# Minibinder design against a DUF2480 family protein

The target was a DUF2480 family protein from Bacteroidota.

Target sequence: MFINKVENTGILALDLIDFKSNLAIQSFDIKTLLYREAIVKEKEFREALTAVDWSAFRNQAVAINCSVDAIIPPWVYMTLAEKLHPVAAYYDFKTVEALEIDLWIQALQAMDLSHFQQQKVVIRARPNIPASLYMLATERLIPIVQTLMYGEVGMAKVIFKKGKV

Starting binder, the first reference: QPSMSRASIRRRVERLAREYAGQPGNFKNRYAYIEALLRNIERIIEILREEAEAGNDEEVEETLIFLIFVAVLLREALKKQ

Predicted structure:
Amino acid sequence: MFINKVENTGILALDLIDFKSNLAIQSFDIKTLLYREAIVKEKEFREALTAVDWSAFRNQAVAINCSVDAIIPPWVYMTLAEKLHPVAAYYDFKTVEALEIDLWIQALQAMDLSHFQQQKVVIRARPNIPASLYMLATERLIPIVQTLMYGEVGMAKVIFKKGKV
Amino acid sequence: QPSMSRASIRRRVERLAREYAGQPGNFKNRYAYIEALLRNIERIIEILREEAEAGNDEEVEETLIFLIFVAVLLREALKKQ
Repeated sequence: MFINKVENTGILALDLIDFKSNLAIQSFDIKTLLYREAIVKEKEFREALTAVDWSAFRNQAVAINCSVDAIIPPWVYMTLAEKLHPVAAYYDFKTVEALEIDLWIQALQAMDLSHFQQQKVVIRARPNIPASLYMLATERLIPIVQTLMYGEVGMAKVIFKKGKV
Repeated sequence: QPSMSRASIRRRVERLAREYAGQPGNFKNRYAYIEALLRNIERIIEILREEAEAGNDEEVEETLIFLIFVAVLLREALKKQ
């Protein structure tokens, strides 16, 4: 959900928490497909792969990881992607935390920012927002805004001002 | 029936090396990769012991070939500066 608040100051707010994904994120550990949790044996791996209920991941984000120190051939990742592609909303070889950041970034990248054109914009200060989101928001906004600020309306730090600054 | 000639072992290890080309490189650095290889070797040795105790000669052979392959990976990782 995205809400712009105008309080007769002429300043629009962008709240980065609004881009946090609502997708359920599931973890899938490759070790469950490995012989003795250590070795890829292709025949057994493919049998185990077929036995997984992939429909359980429908419309979810899937963080693929390997919690053991196994050496994995690249074709394994391709077989996982092939199984997930028709059912999952998103998947990648990442930690759950890293995948959540990816989804957050994608939402911010996809946002139509045209209503910020030539506006004074404050990016709200929030705890626990990944640093890359602040950087991405700045990258996308400074070409189009009059002023970019950080903090709260009325107590904001100026980051960028259009013109000769 | 012995099929573990030096030439057969070399061909099987070389096949693994081609299959594993472009290995997933999610290790932070060379040190983390070397540590992962060492821990993997330890796990493979434990598996070999269990397979040998169970008398499963075919599995012992396959697992031994994989151990040799991982040892080659470790040797190569140790040569990098």

Every structure here was predicted, and all binding outcomes were inferred from those models rather than measured.

## 1. Tyr20His, Pro24Ser, Glu59Asp

Together, Tyr20His, Pro24Ser and Glu59Asp were predicted to be severely damaging. In the starting binder, Tyr20 lay against target Ile71, Ile72 and Pro73, Pro24 met target Ile72 and Tyr77, and Glu59 hydrogen-bonded to target Tyr35. The mutant could not be placed reliably, so its contacts were unknown. Smaller, more polar side chains may have covered the hydrophobic patch poorly.

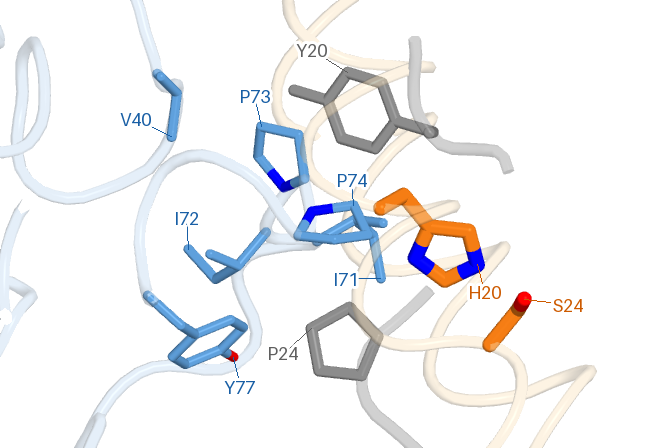
Tyr20His and Pro24Ser overlaid on the reference pose, with old side chains gray, new ones orange and target residues, including Ile71, Ile72, Pro73 and Tyr77, blue. Only one of the repeated predictions is pictured each time, with dashes for its possible hydrogen bonds; some don't hold up in repeat predictions, and the text doesn't count them.

## 2. Tyr20Leu, Arg39Asn, Glu62Trp

The modelled interface deteriorated sharply with Tyr20Leu, Arg39Asn and Glu62Trp. These substitutions removed the binder's aromatic ring beside target Ile71 to Pro73, its positive charge beside target Asp69 and its salt bridge to target Lys41. Again no trustworthy binding arrangement emerged, and any of these losses could have contributed.

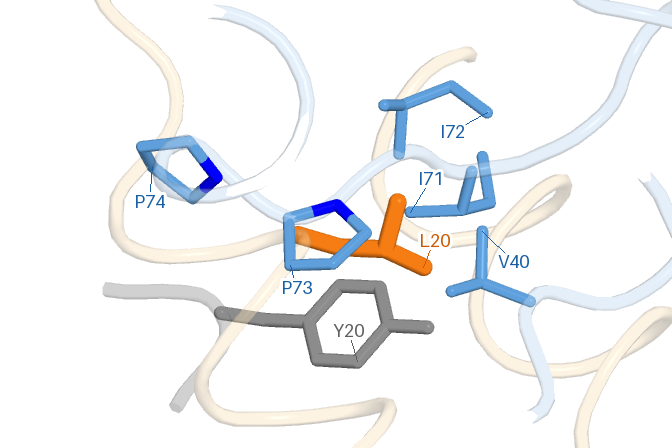
Tyr20Leu superimposed on the reference pose, near target Val40 and Ile71 to Pro74.

## 3. Ala36Lys, Phe69Leu, Val70His

Ala36Lys, Phe69Leu and Val70His were predicted to strengthen binding, and this mutant became the reference. On the binder's second helix, Ala36 had reached only target Asp69, whereas Lys36 also lay against Ile71. Lysine plausibly suited this spot by offering a long hydrocarbon stem and a positive tip near an acid.

On the third helix, binder position 69 still made no lasting target contact, and His70 grazed target Ile71. Binder Tyr33 and Asn40 gained contacts, while Arg43, Glu59 and Glu62 lost polar interactions. No single substitution could be credited.

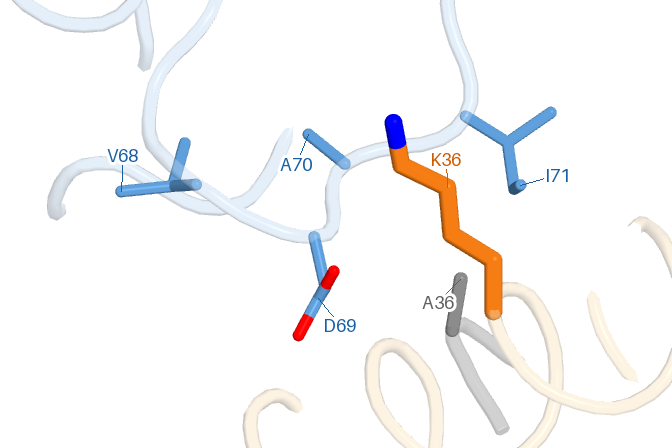
Ala36Lys beside target Val68, Asp69, Ala70 and Ile71.

## 4. Asn26Ser, Arg39Tyr, Phe66Tyr

Predicted binding weakened greatly with Asn26Ser, Arg39Tyr and Phe66Tyr. Binder Arg39 had formed a salt bridge with target Asp69, which the neutral Tyr39 only brushed. Ser26 lost the faint contacts of Asn26 with target Tyr77 and Phe93. Tyr66 stayed against target Ile39 and Lys41 and added a hydrogen bond to the Glu42 backbone. Losing the charge pair may have outweighed that gain.

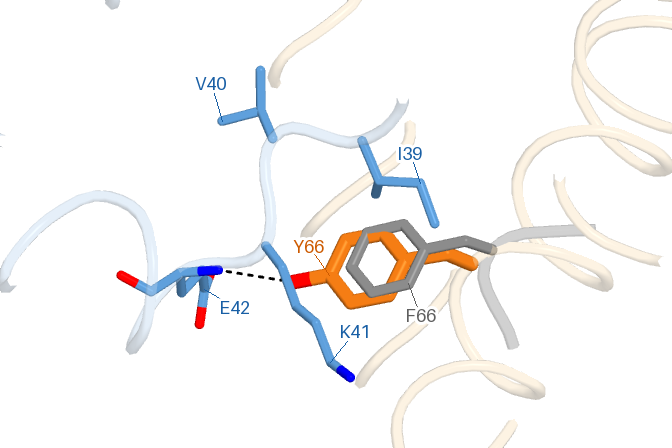
Phe66Tyr with target Ile39, Val40, Lys41 and Glu42.

## 5. Tyr20Arg, Leu37Val, Phe66Tyr

The mutant carrying Tyr20Arg, Leu37Val and Phe66Tyr was predicted to bind more weakly. Binder Arg20 retained target Ile71 and Pro73 but lost Ile72, suggesting that a flexible, charged chain replaced the ring poorly. Val37 and Tyr66 kept their predecessors' partners. Elsewhere, binder Asn40 lost its hydrogen bonds to the target backbone at Asp69 and Ile71.

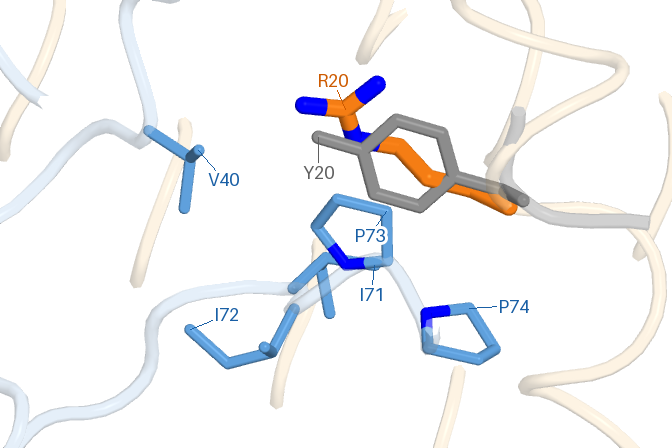
Tyr20Arg near target Val40 and Ile71 to Pro74.

## 6. Asn40Val, Glu51Met

Asn40Val with Glu51Met was predicted to be damaging. Binder Asn40 had hydrogen-bonded to the target backbone at Ala38, Asp69 and Ile71. Valine preserved the packing but had no amide to make those bonds. Met51 traded a hydrogen bond to target Tyr35 for glancing contact with Tyr35 and Arg36. Either polar loss might have mattered, even though binder Glu59 took over bonding to target Tyr35.

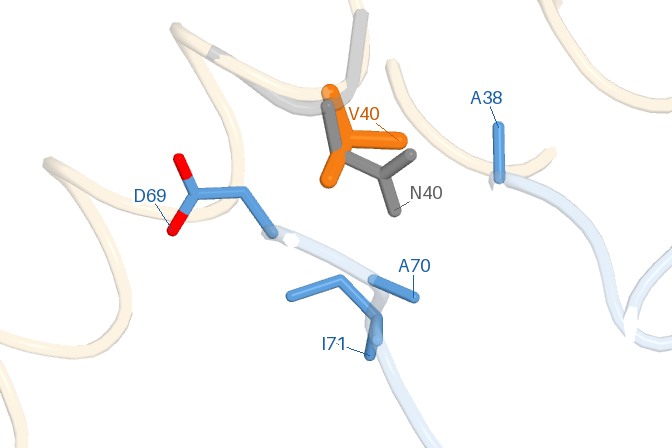
Asn40Val among target Ala38, Asp69, Ala70 and Ile71.

## 7. Tyr20Phe, Lys36Arg, Asn40Phe

With Tyr20Phe, Lys36Arg and Asn40Phe, the modelled interface deteriorated badly. Binder Phe40 spread onto target Ala38 and Ile39 but made none of asparagine's backbone hydrogen bonds. Phe20, lacking the hydroxyl, lost target Ile72, while Arg36 gained a salt bridge to target Asp69. The bulky ring at binder position 40 perhaps buried polar backbone groups without satisfying them.

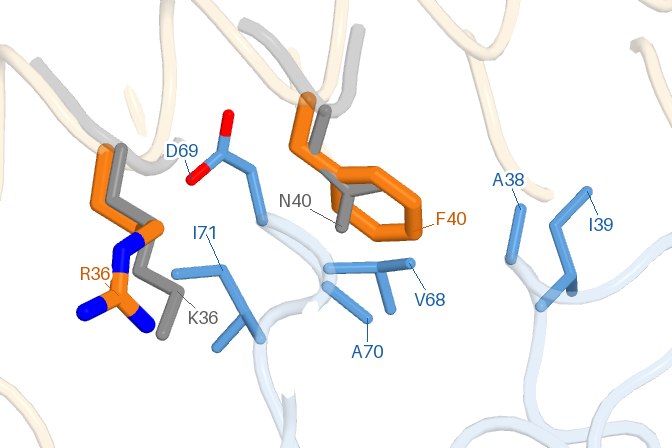
Asn40Phe and Lys36Arg beside target Ala38, Ile39 and Val68 to Ile71.

## 8. Ile44Leu, Glu59Arg, Phe66Gln

Combining Ile44Leu, Glu59Arg and Phe66Gln was predicted to weaken binding substantially. Binder Leu44 and Gln66 both still met target Ile39, but Gln66 lost Lys41. Arg59 rested on target Tyr35 and paired with Glu44, yet also came close to the target's positive Lys41. That repulsion may have contributed, as may the loss of hydrogen bonds from binder Asn40 to target Asp69 and Ile71.

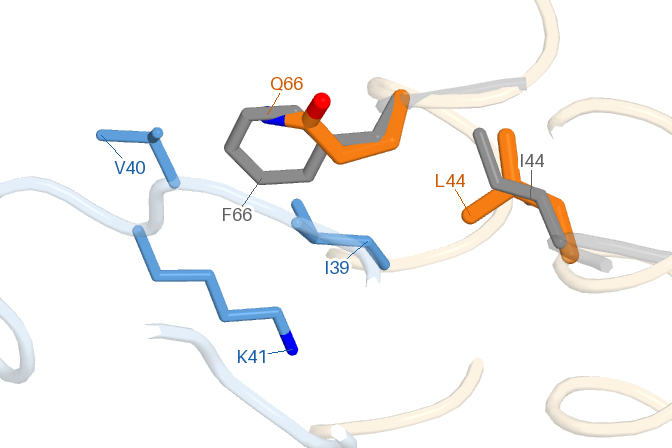
Phe66Gln and Ile44Leu near target Ile39, Val40 and Lys41.

## 9. Gln23Met, Thr63Gln

The pair Gln23Met and Thr63Gln was predicted to be damaging. From a binder loop, Gln23 had hydrogen-bonded to the backbone of target Ile72 and rested against Pro74, whereas Met23 made no persistent contact. Binder position 63 only skimmed the target before and after, so the lost loop contacts seemed the likelier cause.

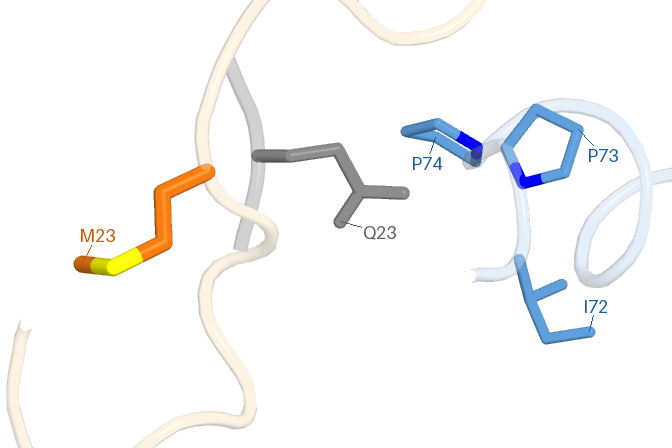
Gln23Met with target Ile72, Pro73 and Pro74.

## 10. Tyr20Val, Gln23Val, Asn26Met

The modelled interface deteriorated after Tyr20Val, Gln23Val and Asn26Met. Target Ile72 lost both its packing with binder position 20 and its backbone hydrogen bond with position 23. Val23 met target Ile71 instead, and Met26 reached target Pro74. These new nonpolar contacts apparently could not replace what the ring and the amide had supplied.

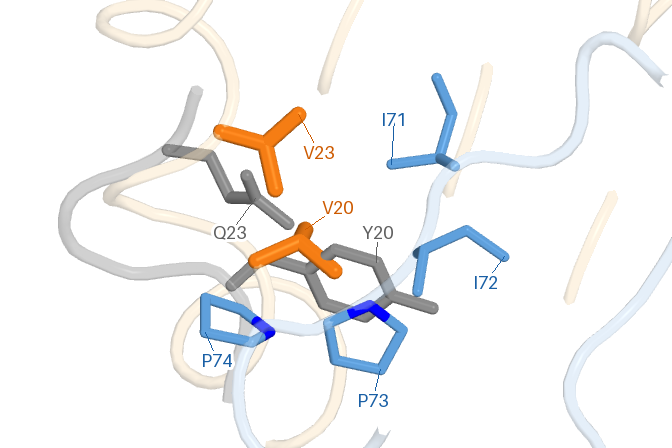
Tyr20Val and Gln23Val alongside target Ile71 to Pro74.

## 11. Arg43Ile, Glu51Asp

Arg43Ile and Glu51Asp were jointly predicted to be highly damaging. Binder Arg43 had leaned on target Ala38, which isoleucine scarcely reached. Asp51 exchanged the hydrogen bond to target Tyr35 for a salt bridge with target Arg36. Binder Tyr20 and Asn40 also lost contacts, suggesting that shortening these side chains altered how the binder sat.

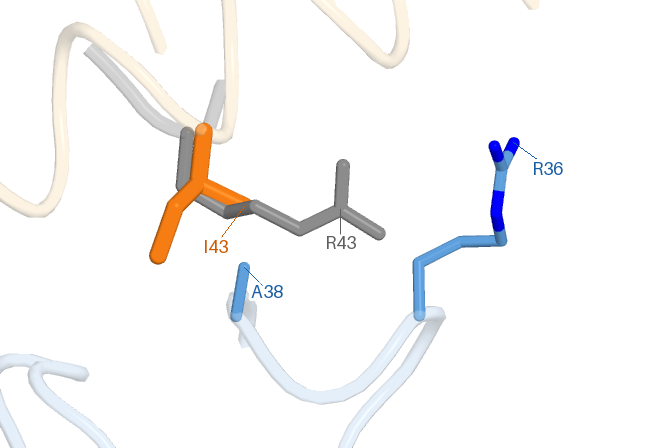
Arg43Ile near target Arg36 and Ala38.

## 12. Arg39Tyr, Phe66Leu

Binding was predicted to weaken markedly with Arg39Tyr and Phe66Leu. Binder Leu66 kept target Ile39 and Lys41, while Tyr39 touched target Asp69 without forming a salt bridge. As in mutant 4, binder Asn40 lost its hydrogen bond to target Ala38 and its packing against Asp69. The repeated pattern implicated Arg39Tyr, although both mutants also changed binder position 66.

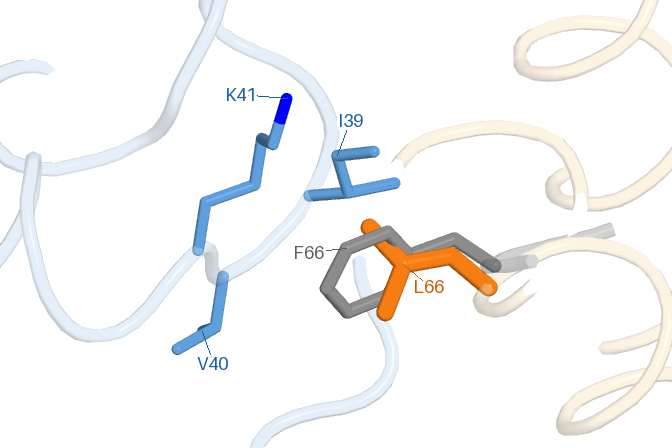
Phe66Leu beside target Ile39, Val40 and Lys41.

## 13. Ala21Arg, Glu59Leu, Phe66Ile

Ala21Arg, Glu59Leu and Phe66Ile were predicted to be tolerated, with no clear gain, and the reference was retained. Binder Ile66 held target Ile39 while giving up Lys41, so an aromatic ring appeared unnecessary there. Arg21 lost a marginal contact with target Pro74, and Leu59 only grazed target Tyr35 and Lys41, consistent with both positions being peripheral.

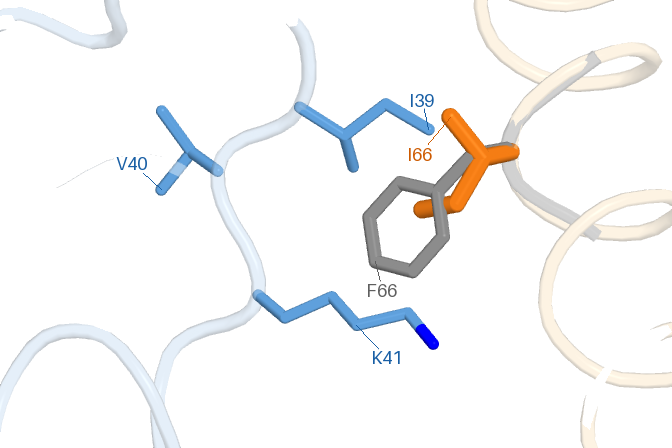
Phe66Ile with target Ile39, Val40 and Lys41.

## 14. Leu38Arg, Leu78Glu

The modelled interface improved with Leu38Arg and Leu78Glu, and both were carried into a new reference. Neither binder position had a stable target contact before or after. Elsewhere, binder Glu62 regained its salt bridge to target Lys41, His70 settled against target Ile71, and Asn40 lost its hydrogen bond to target Asp69. Direct contacts did not explain the gain, which may have come through the binder's own fold or surface charge.

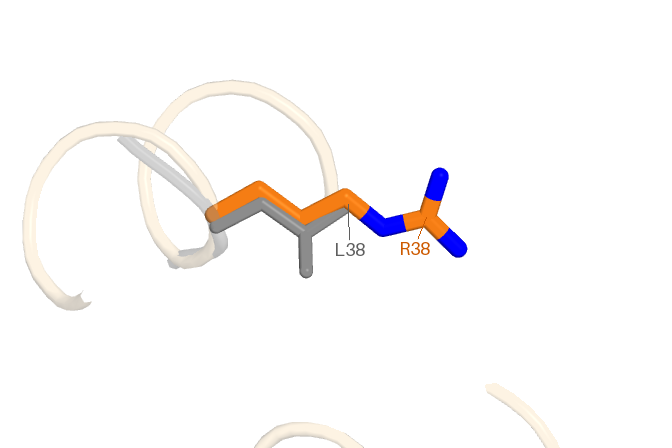
Leu38Arg, with no target residue near enough to be shown.

## 15. Met4Leu, Asn40Ala, Glu59Gln

Predicted binding was essentially unchanged by Met4Leu, Asn40Ala and Glu59Gln, which were not kept. Binder position 4 remained off the interface, and Gln59 preserved the hydrogen bond to target Tyr35. Ala40 lost the backbone bonds to target Ala38 and Ile71 and most of its packing, while binder Phe66 gained target Val40. Those bonds thus seemed dispensable here. Mutants 6 and 7 may instead have suffered from branching or bulk at binder position 40, or from their other substitutions.

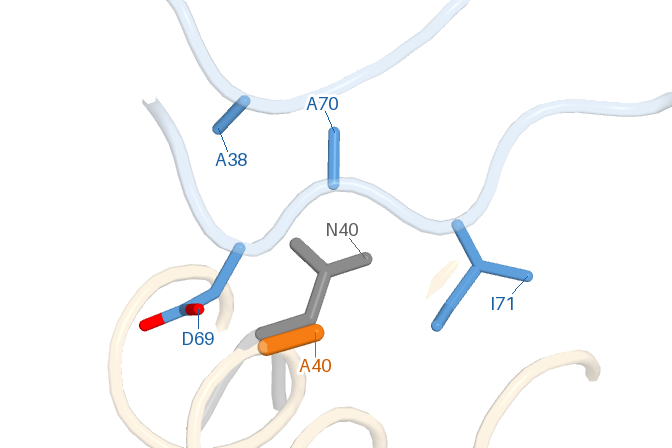
Asn40Ala among target Ala38, Asp69, Ala70 and Ile71.

## 16. Glu50Asn, Glu62Lys

Glu50Asn plus Glu62Lys was predicted to weaken binding. Binder Glu50 and Glu62 had formed salt bridges with target Arg36 and Lys41, respectively. Asn50 made no lasting contact, and Lys62 only brushed the now like-charged Lys41. Poorer charge matching was a plausible cause, although binder Glu59 picked up the pairing with target Lys41 and binder Asn40 also lost contacts.

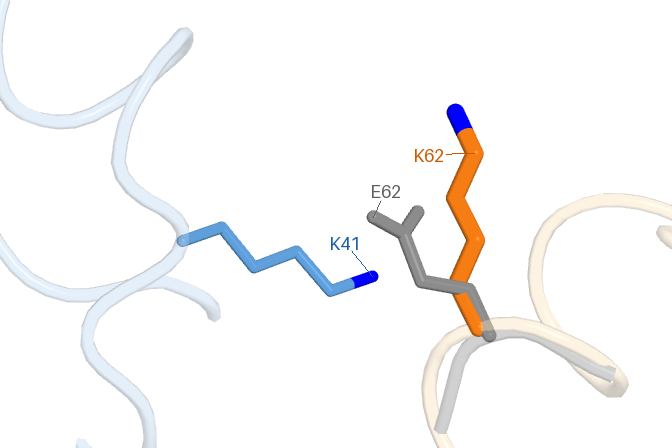
Glu62Lys beside target Lys41.

## The final design

Mutant 14 was the best overall, carrying Ala36Lys, Leu38Arg, Phe69Leu, Val70His and Leu78Glu. Its interface was modelled with confidence and was predicted to be greatly improved over the start.

Final sequence: QPSMSRASIRRRVERLAREYAGQPGNFKNRYAYIEKLRRNIERIIEILREEAEAGNDEEVEETLIFLILHAVLLREAEKKQ

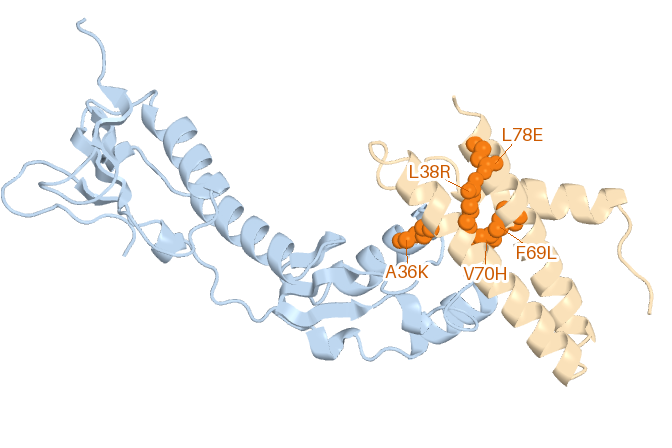
The final complex, with the target pale blue, the binder pale orange and side chains that differ from the start as orange spheres.

## What the predictions favored

Along the target's Asp69 to Pro73 loop, the predictions favored hydrophobic cover flanked by polar partners. Binder Tyr20 spanned target Ile71 to Pro73, Gln23 bonded to the target's Ile72 backbone, and binder Tyr33, Leu37 and His70 gathered around Ile71. Long, positive side chains at binder positions 36 and 39 suited target Asp69.

Along the target's Tyr35 to Lys41 loop, they favored nonpolar binder residues at positions 44 and 66 against Ile39. Phenylalanine or isoleucine served at 66, whereas leucine, tyrosine and glutamine appeared only in poorer mutants. Binder glutamates 50 and 62 matched target Arg36 and Lys41, and Glu51 reached target Tyr35. Between the loops, binder position 40 accommodated asparagine or alanine.

The models argued against replacing binder Tyr20, Gln23, Arg39 or Glu51, putting valine or phenylalanine at position 40, or bringing positive charge near target Lys41. Exchanging leucines outside the interface for charged residues was predicted to be advantageous in the one mutant that did so. Every mutant combined substitutions, so each preference for a single position remained an inference.